Designing an antibody against transcription factor E

The starting design is an antibody Fv that sits across a short loop and the following helix in the HTH TFE/IIEalpha-type domain of transcription factor E from Methanocaldococcus jannaschii. All structures and outcomes here are model predictions, not experimental results.

Target sequence: NDPLVQEVLFNIFEGDEKGFEVIDVLLEKGETTEEEIAKELGVKLNVVRKLLYKLYDARLVDYKRWKDEDTNWYSYTWLPTLEKLP

Starting design: VH: EVQLVESGGGLVQPGGSLRLSCAASGFTFSDFYMNWVRQAPGKGLEWVGEILTKDQKGTTHYAESVKGRFTISRDDSKNSLYLQMNSLKTEDTAVYYCARLGPGSYKGYYYEYRISPWGQGTTVTVSS VL: DIVMTQTPLSLSVTPGQPASISCKSSQSLSINGLNFVLNWVLQKPGQSPQRLIYEGSNRFSGVPDRFSGSGSGTDFTLKISRVEAEDVGVYYCMQDLEKTTFGQGTKLEIK

Binder residues carry H: for the heavy chain or L: for the light chain, and target residues have no prefix. Numbering runs sequentially along each chain, not by an antibody scheme.

In the target's loop, Lys44 forms a salt bridge with H:Glu50 and lies against H:Tyr33 and H:Leu52. The light chain meets the helix at Asn46, Arg49, Lys50 and Tyr53, while CDR-H3 reaches Glu35, Asp68 and Trp73. Each new design is made from and compared with the best so far, called the template.

The first design, H:T59H in CDR-H2, ranks slightly better. Threonine hydrogen-bonds to the backbone of Gly42, whereas histidine rests against that residue, perhaps because a flat ring suits the exposed backbone of a glycine. A close approach between two positive charges, H:Arg114 and Arg49, also disappears. The substitution is kept.

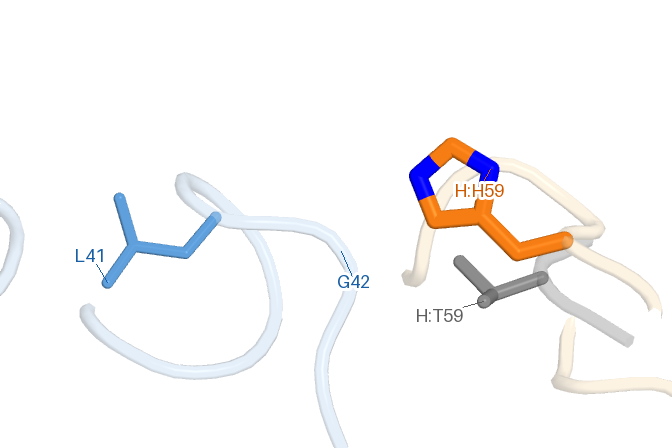
H:T59H beside Leu41 and Gly42, with the old side chain gray, the new one orange and target residues blue. These views use one predicted model apiece and draw its polar contacts as dashes; the text counts only contacts that most of the models share.

H:Y33D in CDR-H1 is predicted to weaken binding greatly. Tyrosine lies against Lys44, and with aspartate the model finds no reliable arrangement of the complex. An acid near a lysine may look attractive, but Lys44 already pairs with H:Glu50, and its hydrocarbon stem probably benefits more from a broad ring. The tyrosine stays.

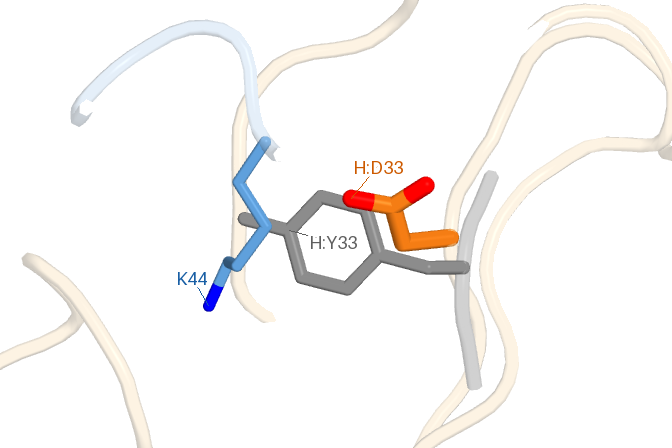
H:Y33D shown with Lys44.

The combination H:Y106R/H:Y109R/L:I31V ranks far worse and is dropped. In the template's CDR-H3, H:Tyr106 has no stable contact and H:Tyr109 grazes Trp73 and Tyr74, while L:Ile31 in CDR-L1 covers Asn46, Arg49, Lys50 and Tyr53. The new complex cannot be placed with confidence, so no contacts are available to single out a cause.

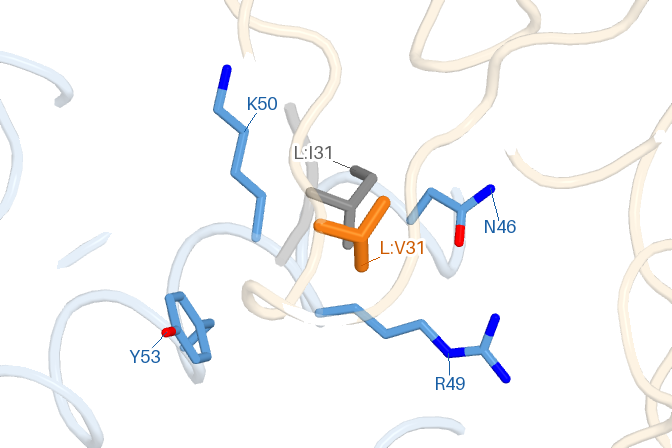
L:I31V shown with Asn46, Arg49, Lys50 and Tyr53.

With L:I31W, the design is slightly superior by the score. Tryptophan retains only Lys50 among isoleucine's partners, but the binder shifts. H:Tyr33 gains a hydrogen bond to the Leu45 backbone, H:Glu50 settles against Lys44, and L:Leu34 meets Tyr53, while L:Ser28 loses a backbone hydrogen bond to Lys50. The benefit may come from this reseating more than from the ring itself. This becomes the template.

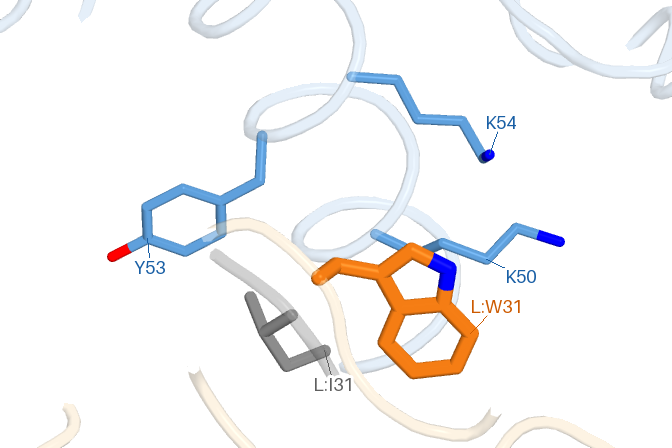
L:I31W near Lys50, Tyr53 and Lys54, with the old binder laid onto the new pose.

The calculation disfavors H:Y33W/H:E50D/H:K57Q. H:Trp33 touches Lys44 and Leu45 but lacks tyrosine's hydrogen bond to the backbone. The shorter H:Asp50 keeps the salt bridge without packing along Lys44, and H:Gln57 only brushes Gly42, as lysine does. A poorer fit around Lys44 is a plausible cause, though the three effects cannot be separated. None is kept.

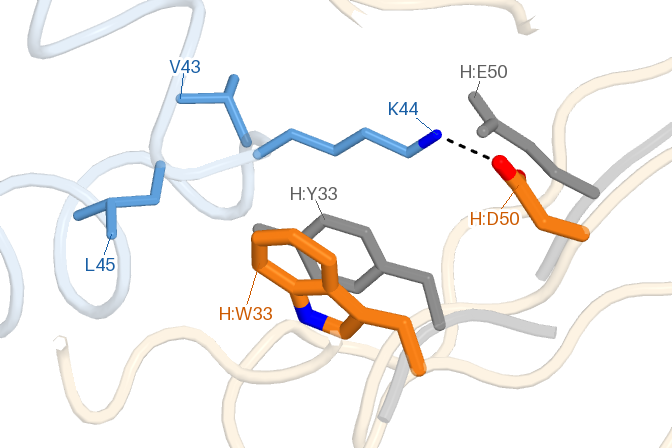
H:Y33W/H:E50D beside Val43, Lys44 and Leu45.

H:G58L/H:G104A/H:Y109R is predicted to strengthen binding slightly. In CDR-H2, H:Leu58 has no lasting target contact, like the glycine it replaces. In CDR-H3, H:Ala104 adds a faint touch on Glu35 to one on Leu45, and H:Arg109 trades tyrosine's packing against Tyr76 for a glancing contact with Thr71. These contacts do not explain the gain. All three substitutions carry forward.

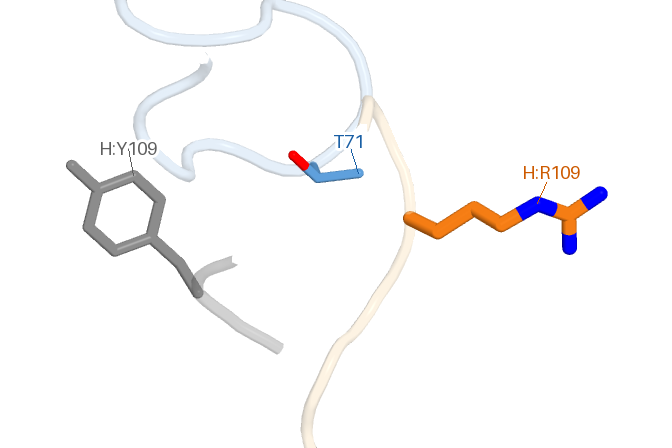
H:Y109R near Thr71, with the old binder laid onto the new pose.

H:S105L in CDR-H3 leaves the ranking about the same. Leucine presses against Glu35 and Leu45, which serine only skims, and H:Arg109 gains a salt bridge to Asp68. However, H:Leu52 leaves Lys44 and the H:Tyr106 backbone loses its hydrogen bond to Glu35. Gains and losses may cancel, and serine remains.

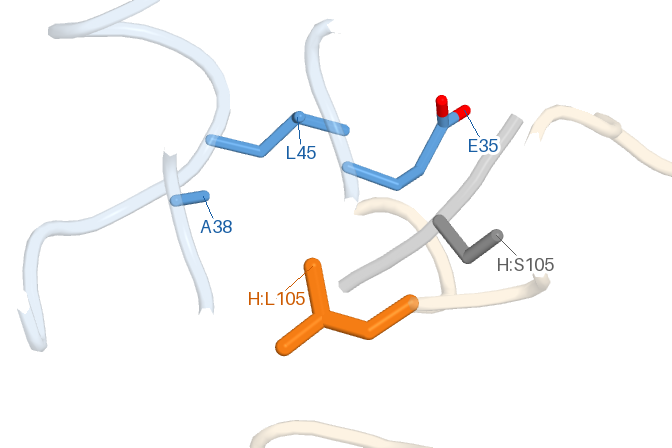
H:S105L beside Glu35, Ala38 and Leu45.

Nearby, H:P103V is neither favored nor disfavored. Proline sits at the fringe of Leu45 and Asn46, while valine makes firmer hydrophobic contact with Leu45. The loop also gains hydrogen bonds to Glu34 and Glu35. The added contacts bring no clear advantage, possibly because proline's rigidity is lost, and the template stands.

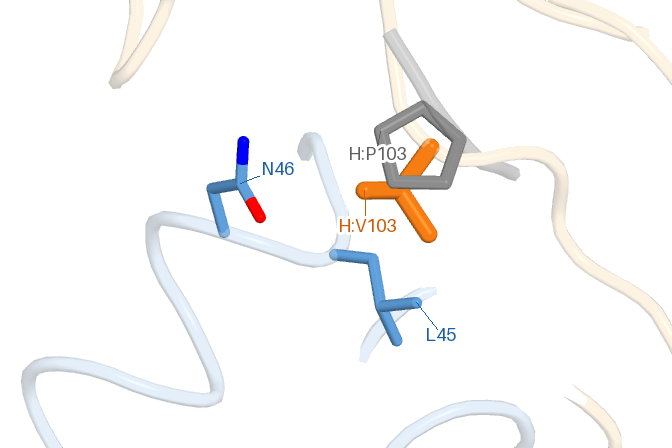
H:P103V beside Leu45 and Asn46.

H:G102S/H:Y106R/L:W31V ranks slightly better. H:Ser102 in CDR-H3 hydrogen-bonds to Asn46, where glycine has no steady partner. H:Arg106 keeps the backbone hydrogen bond to Glu35 and adds a salt bridge with Glu34 and hydrogen bonds to Tyr53 and Tyr76, although it comes near the like charge of Arg49. L:Val31 extends tryptophan's contact with Lys50 to Tyr53 and Lys54, as L:Asn32 leaves Tyr53.

This design becomes the template. It now contains all of H:Y106R/H:Y109R/L:I31V, the set that ranks far worse in an earlier background. What a substitution does can depend heavily on the residues around it.

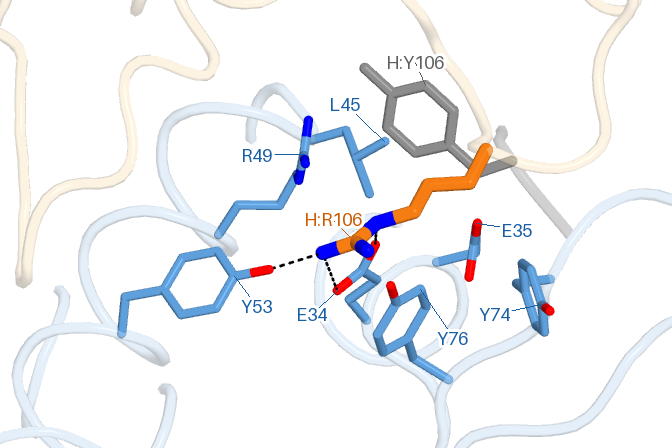
H:Y106R among Glu34, Glu35, Arg49, Tyr53 and Tyr76.

Predicted binding is essentially unchanged by H:D55A in CDR-H2. Aspartate leans on Lys39 without a salt bridge, and alanine hardly reaches it. Elsewhere, H:Lys107 gains contacts with Thr33 and Glu35 while H:Arg106 loses some of its own. The Lys39 contact seems to matter little, and the substitution is not adopted.

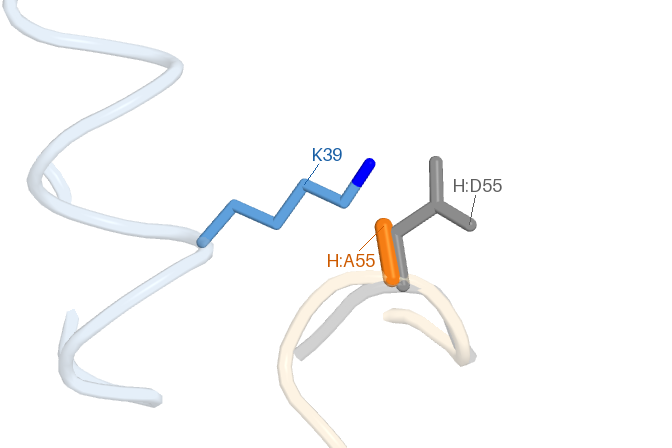
H:D55A beside Lys39.

H:Q56N/H:S102G/H:R106Y is inferior by the score. H:Asn56 in CDR-H2 preserves glutamine's hydrogen bonds to the Ala38 and Val43 backbones, but H:Gly102 gives up Asn46. H:Tyr106 turns to Leu45, Asn46 and Arg49, abandoning arginine's network around Glu34. The binder shifts, and L:Val31 and L:Leu34 both lose Tyr53. Any of these losses could contribute, and the template is retained.

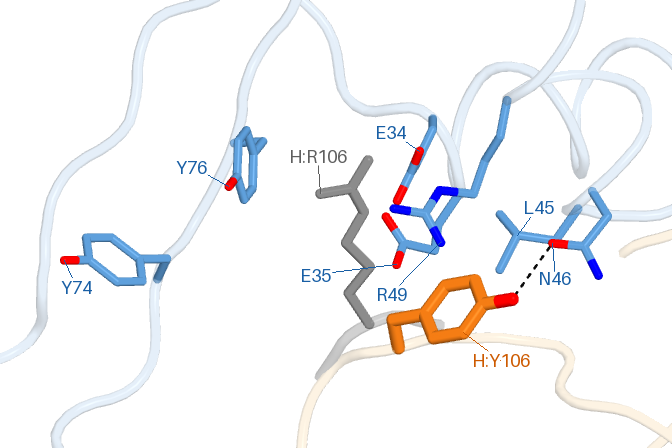
H:R106Y among Glu34, Glu35, Leu45, Asn46, Arg49 and Tyr76.

H:A104S/H:R106Y/H:K107Y ranks about level with the template. H:Ser104 stays as peripheral as alanine, while H:Tyr107 firms up lysine's marginal contact with Thr71. This time H:Tyr106 lies against Glu35 and the strand residues Asp68, Trp73, Tyr74 and Ser75. H:Arg109 takes over the salt bridge to Glu34, which may compensate for the missing arginine. The design is set aside.

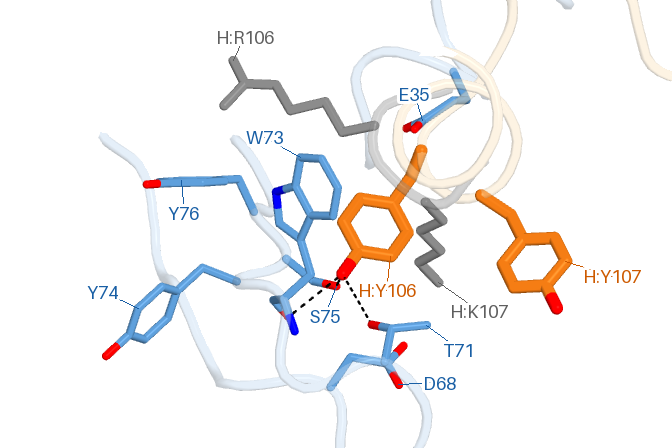
H:R106Y/H:K107Y near Glu35, Asp68, Thr71, Trp73, Tyr74 and Ser75.

On its own, H:A104V is predicted to weaken binding. Alanine lightly touches Glu35 and Leu45, and valine just Leu45. Neighboring contacts rearrange: H:Ser105 and H:Arg106 lose packing against Glu35 and Glu34 respectively, although new backbone hydrogen bonds reach Glu35. Since glycine, alanine and serine all appear workable here, a branched side chain may be too bulky for the loop. Alanine stays.

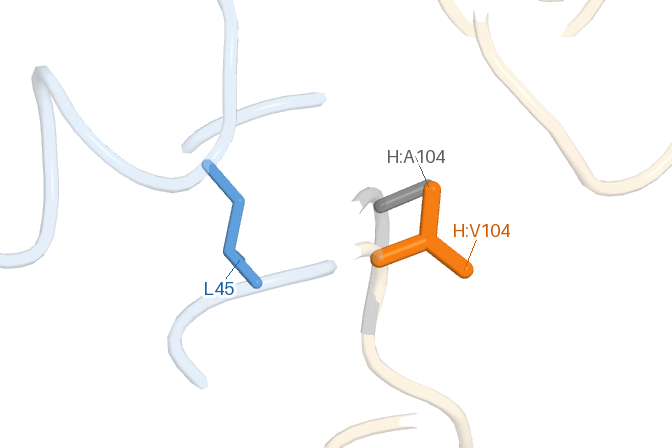
H:A104V beside Leu45.

H:S102G alone is strongly disfavored by the calculation. It removes the hydroxyl that can bond to Asn46, and no dependable binding pose emerges. Earlier templates manage with glycine, but they carry H:Tyr106. Both designs that pair H:Gly102 with H:Arg106 rank far worse, suggesting that the arginine-bearing loop needs support from a side chain here. Serine is retained.

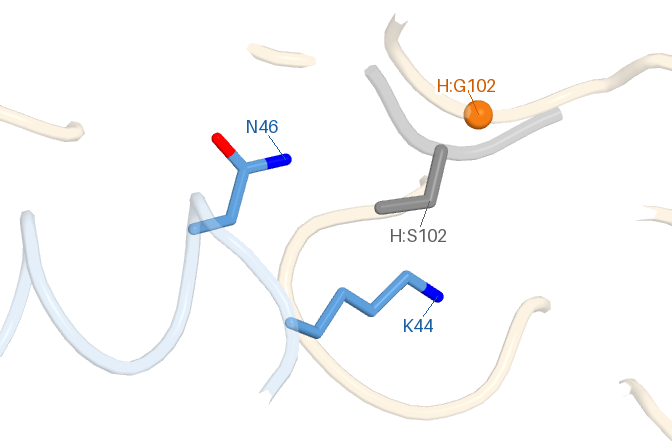
H:S102G shown with Lys44 and Asn46.

At the same position, H:S102T is roughly equal by the score. Threonine rests against Lys44 instead of hydrogen-bonding to Asn46, so that particular bond appears dispensable. What serine and threonine may share is the ability to fill a small space or restrain the loop, which glycine lacks. The template is unchanged.

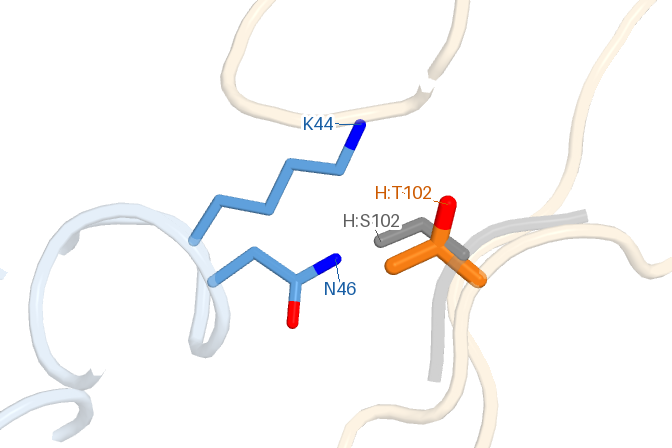
H:S102T beside Lys44 and Asn46.

The calculation shows no clear preference between H:D55T/H:R106S/H:K107E and the template. H:Thr55 maintains contact with Lys39, H:Ser106 reduces arginine's network to a hydrogen bond with Glu35, and H:Glu107 loses lysine's faint contacts. Once again H:Arg109 pairs with Glu34, which suggests that either arginine can serve this acid. These substitutions are not carried forward.

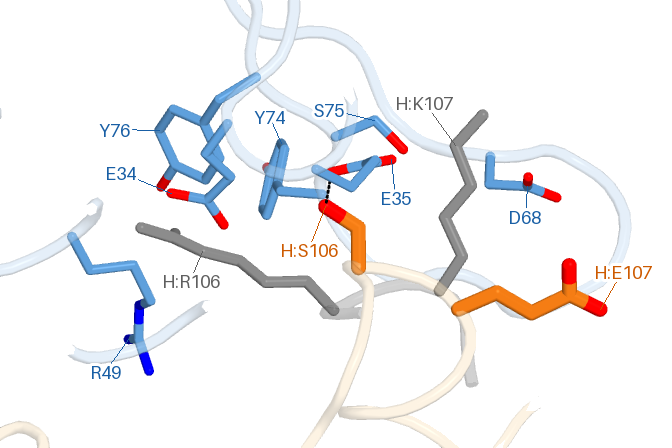
H:R106S/H:K107E near Glu34, Glu35, Arg49, Asp68 and Tyr76.

H:K107R makes little difference to predicted binding. Lysine only skirts Glu35, Asp68, Thr71 and Ser75, whereas arginine forms salt bridges with Asp68 and Asp70. Meanwhile H:Arg106 loses its backbone hydrogen bond to Glu35. That loss, or the cost of drawing charged groups out of water, may offset the new pairs. Lysine stays.

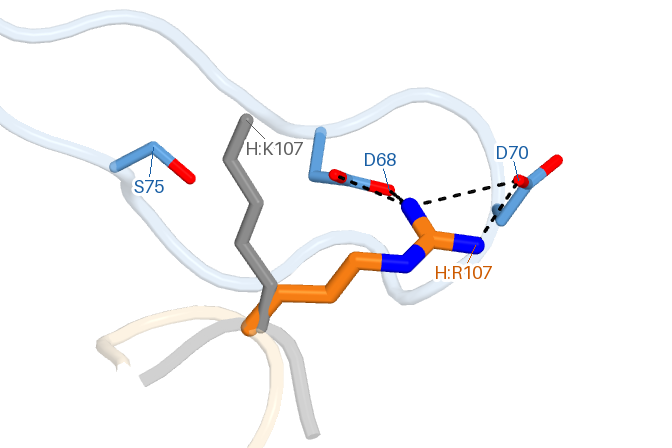
H:K107R beside Asp68, Asp70 and Ser75.

The best design overall is therefore the template produced by H:G102S/H:Y106R/L:W31V. It differs from the start by H:G58L/H:T59H/H:G102S/H:G104A/H:Y106R/H:Y109R/L:I31V. Although each accepted step is slight, it ranks far better than the starting design, with moderate confidence in its predicted interface.

Final design: VH: EVQLVESGGGLVQPGGSLRLSCAASGFTFSDFYMNWVRQAPGKGLEWVGEILTKDQKLHTHYAESVKGRFTISRDDSKNSLYLQMNSLKTEDTAVYYCARLSPASRKGRYYEYRISPWGQGTTVTVSS VL: DIVMTQTPLSLSVTPGQPASISCKSSQSLSVNGLNFVLNWVLQKPGQSPQRLIYEGSNRFSGVPDRFSGSGSGTDFTLKISRVEAEDVGVYYCMQDLEKTTFGQGTKLEIK

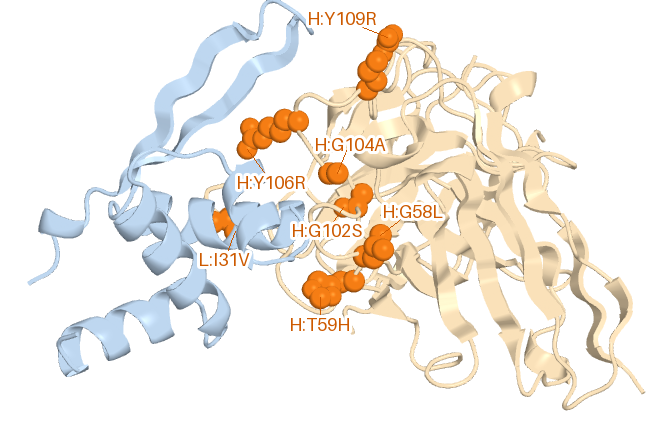
The whole final complex, with the target pale blue, the binder pale orange and side chains that differ from the start as orange spheres.

Against this target, the predictions favor a binder that surrounds Lys44 with both charge and packing. H:Glu50 supplies the salt bridge, H:Leu52 a hydrophobic surface, and H:Tyr33 a ring that also hydrogen-bonds to the Leu45 backbone. Beside them, the amide of H:Gln56 meets exposed backbone, and histidine is slightly preferred over threonine at H:59. Along the helix from Asn46 to Lys54, the light chain provides hydrophobic cover through L:Val31, L:Leu34, L:Phe36 and L:Leu97, while L:Glu55 pairs with Arg49.

In CDR-H3, the predictions favor serine or threonine at H:102, a small residue at H:104, and apparently an arginine within reach of Glu34, from either H:106 or H:109. Extra hydrophobic bulk at H:103 or H:105 and extra salt bridges from H:107 bring no clear gain. They argue against aspartate at H:33, the combination H:Y33W/H:E50D/H:K57Q, valine at H:104, and glycine at H:102 when H:106 is arginine.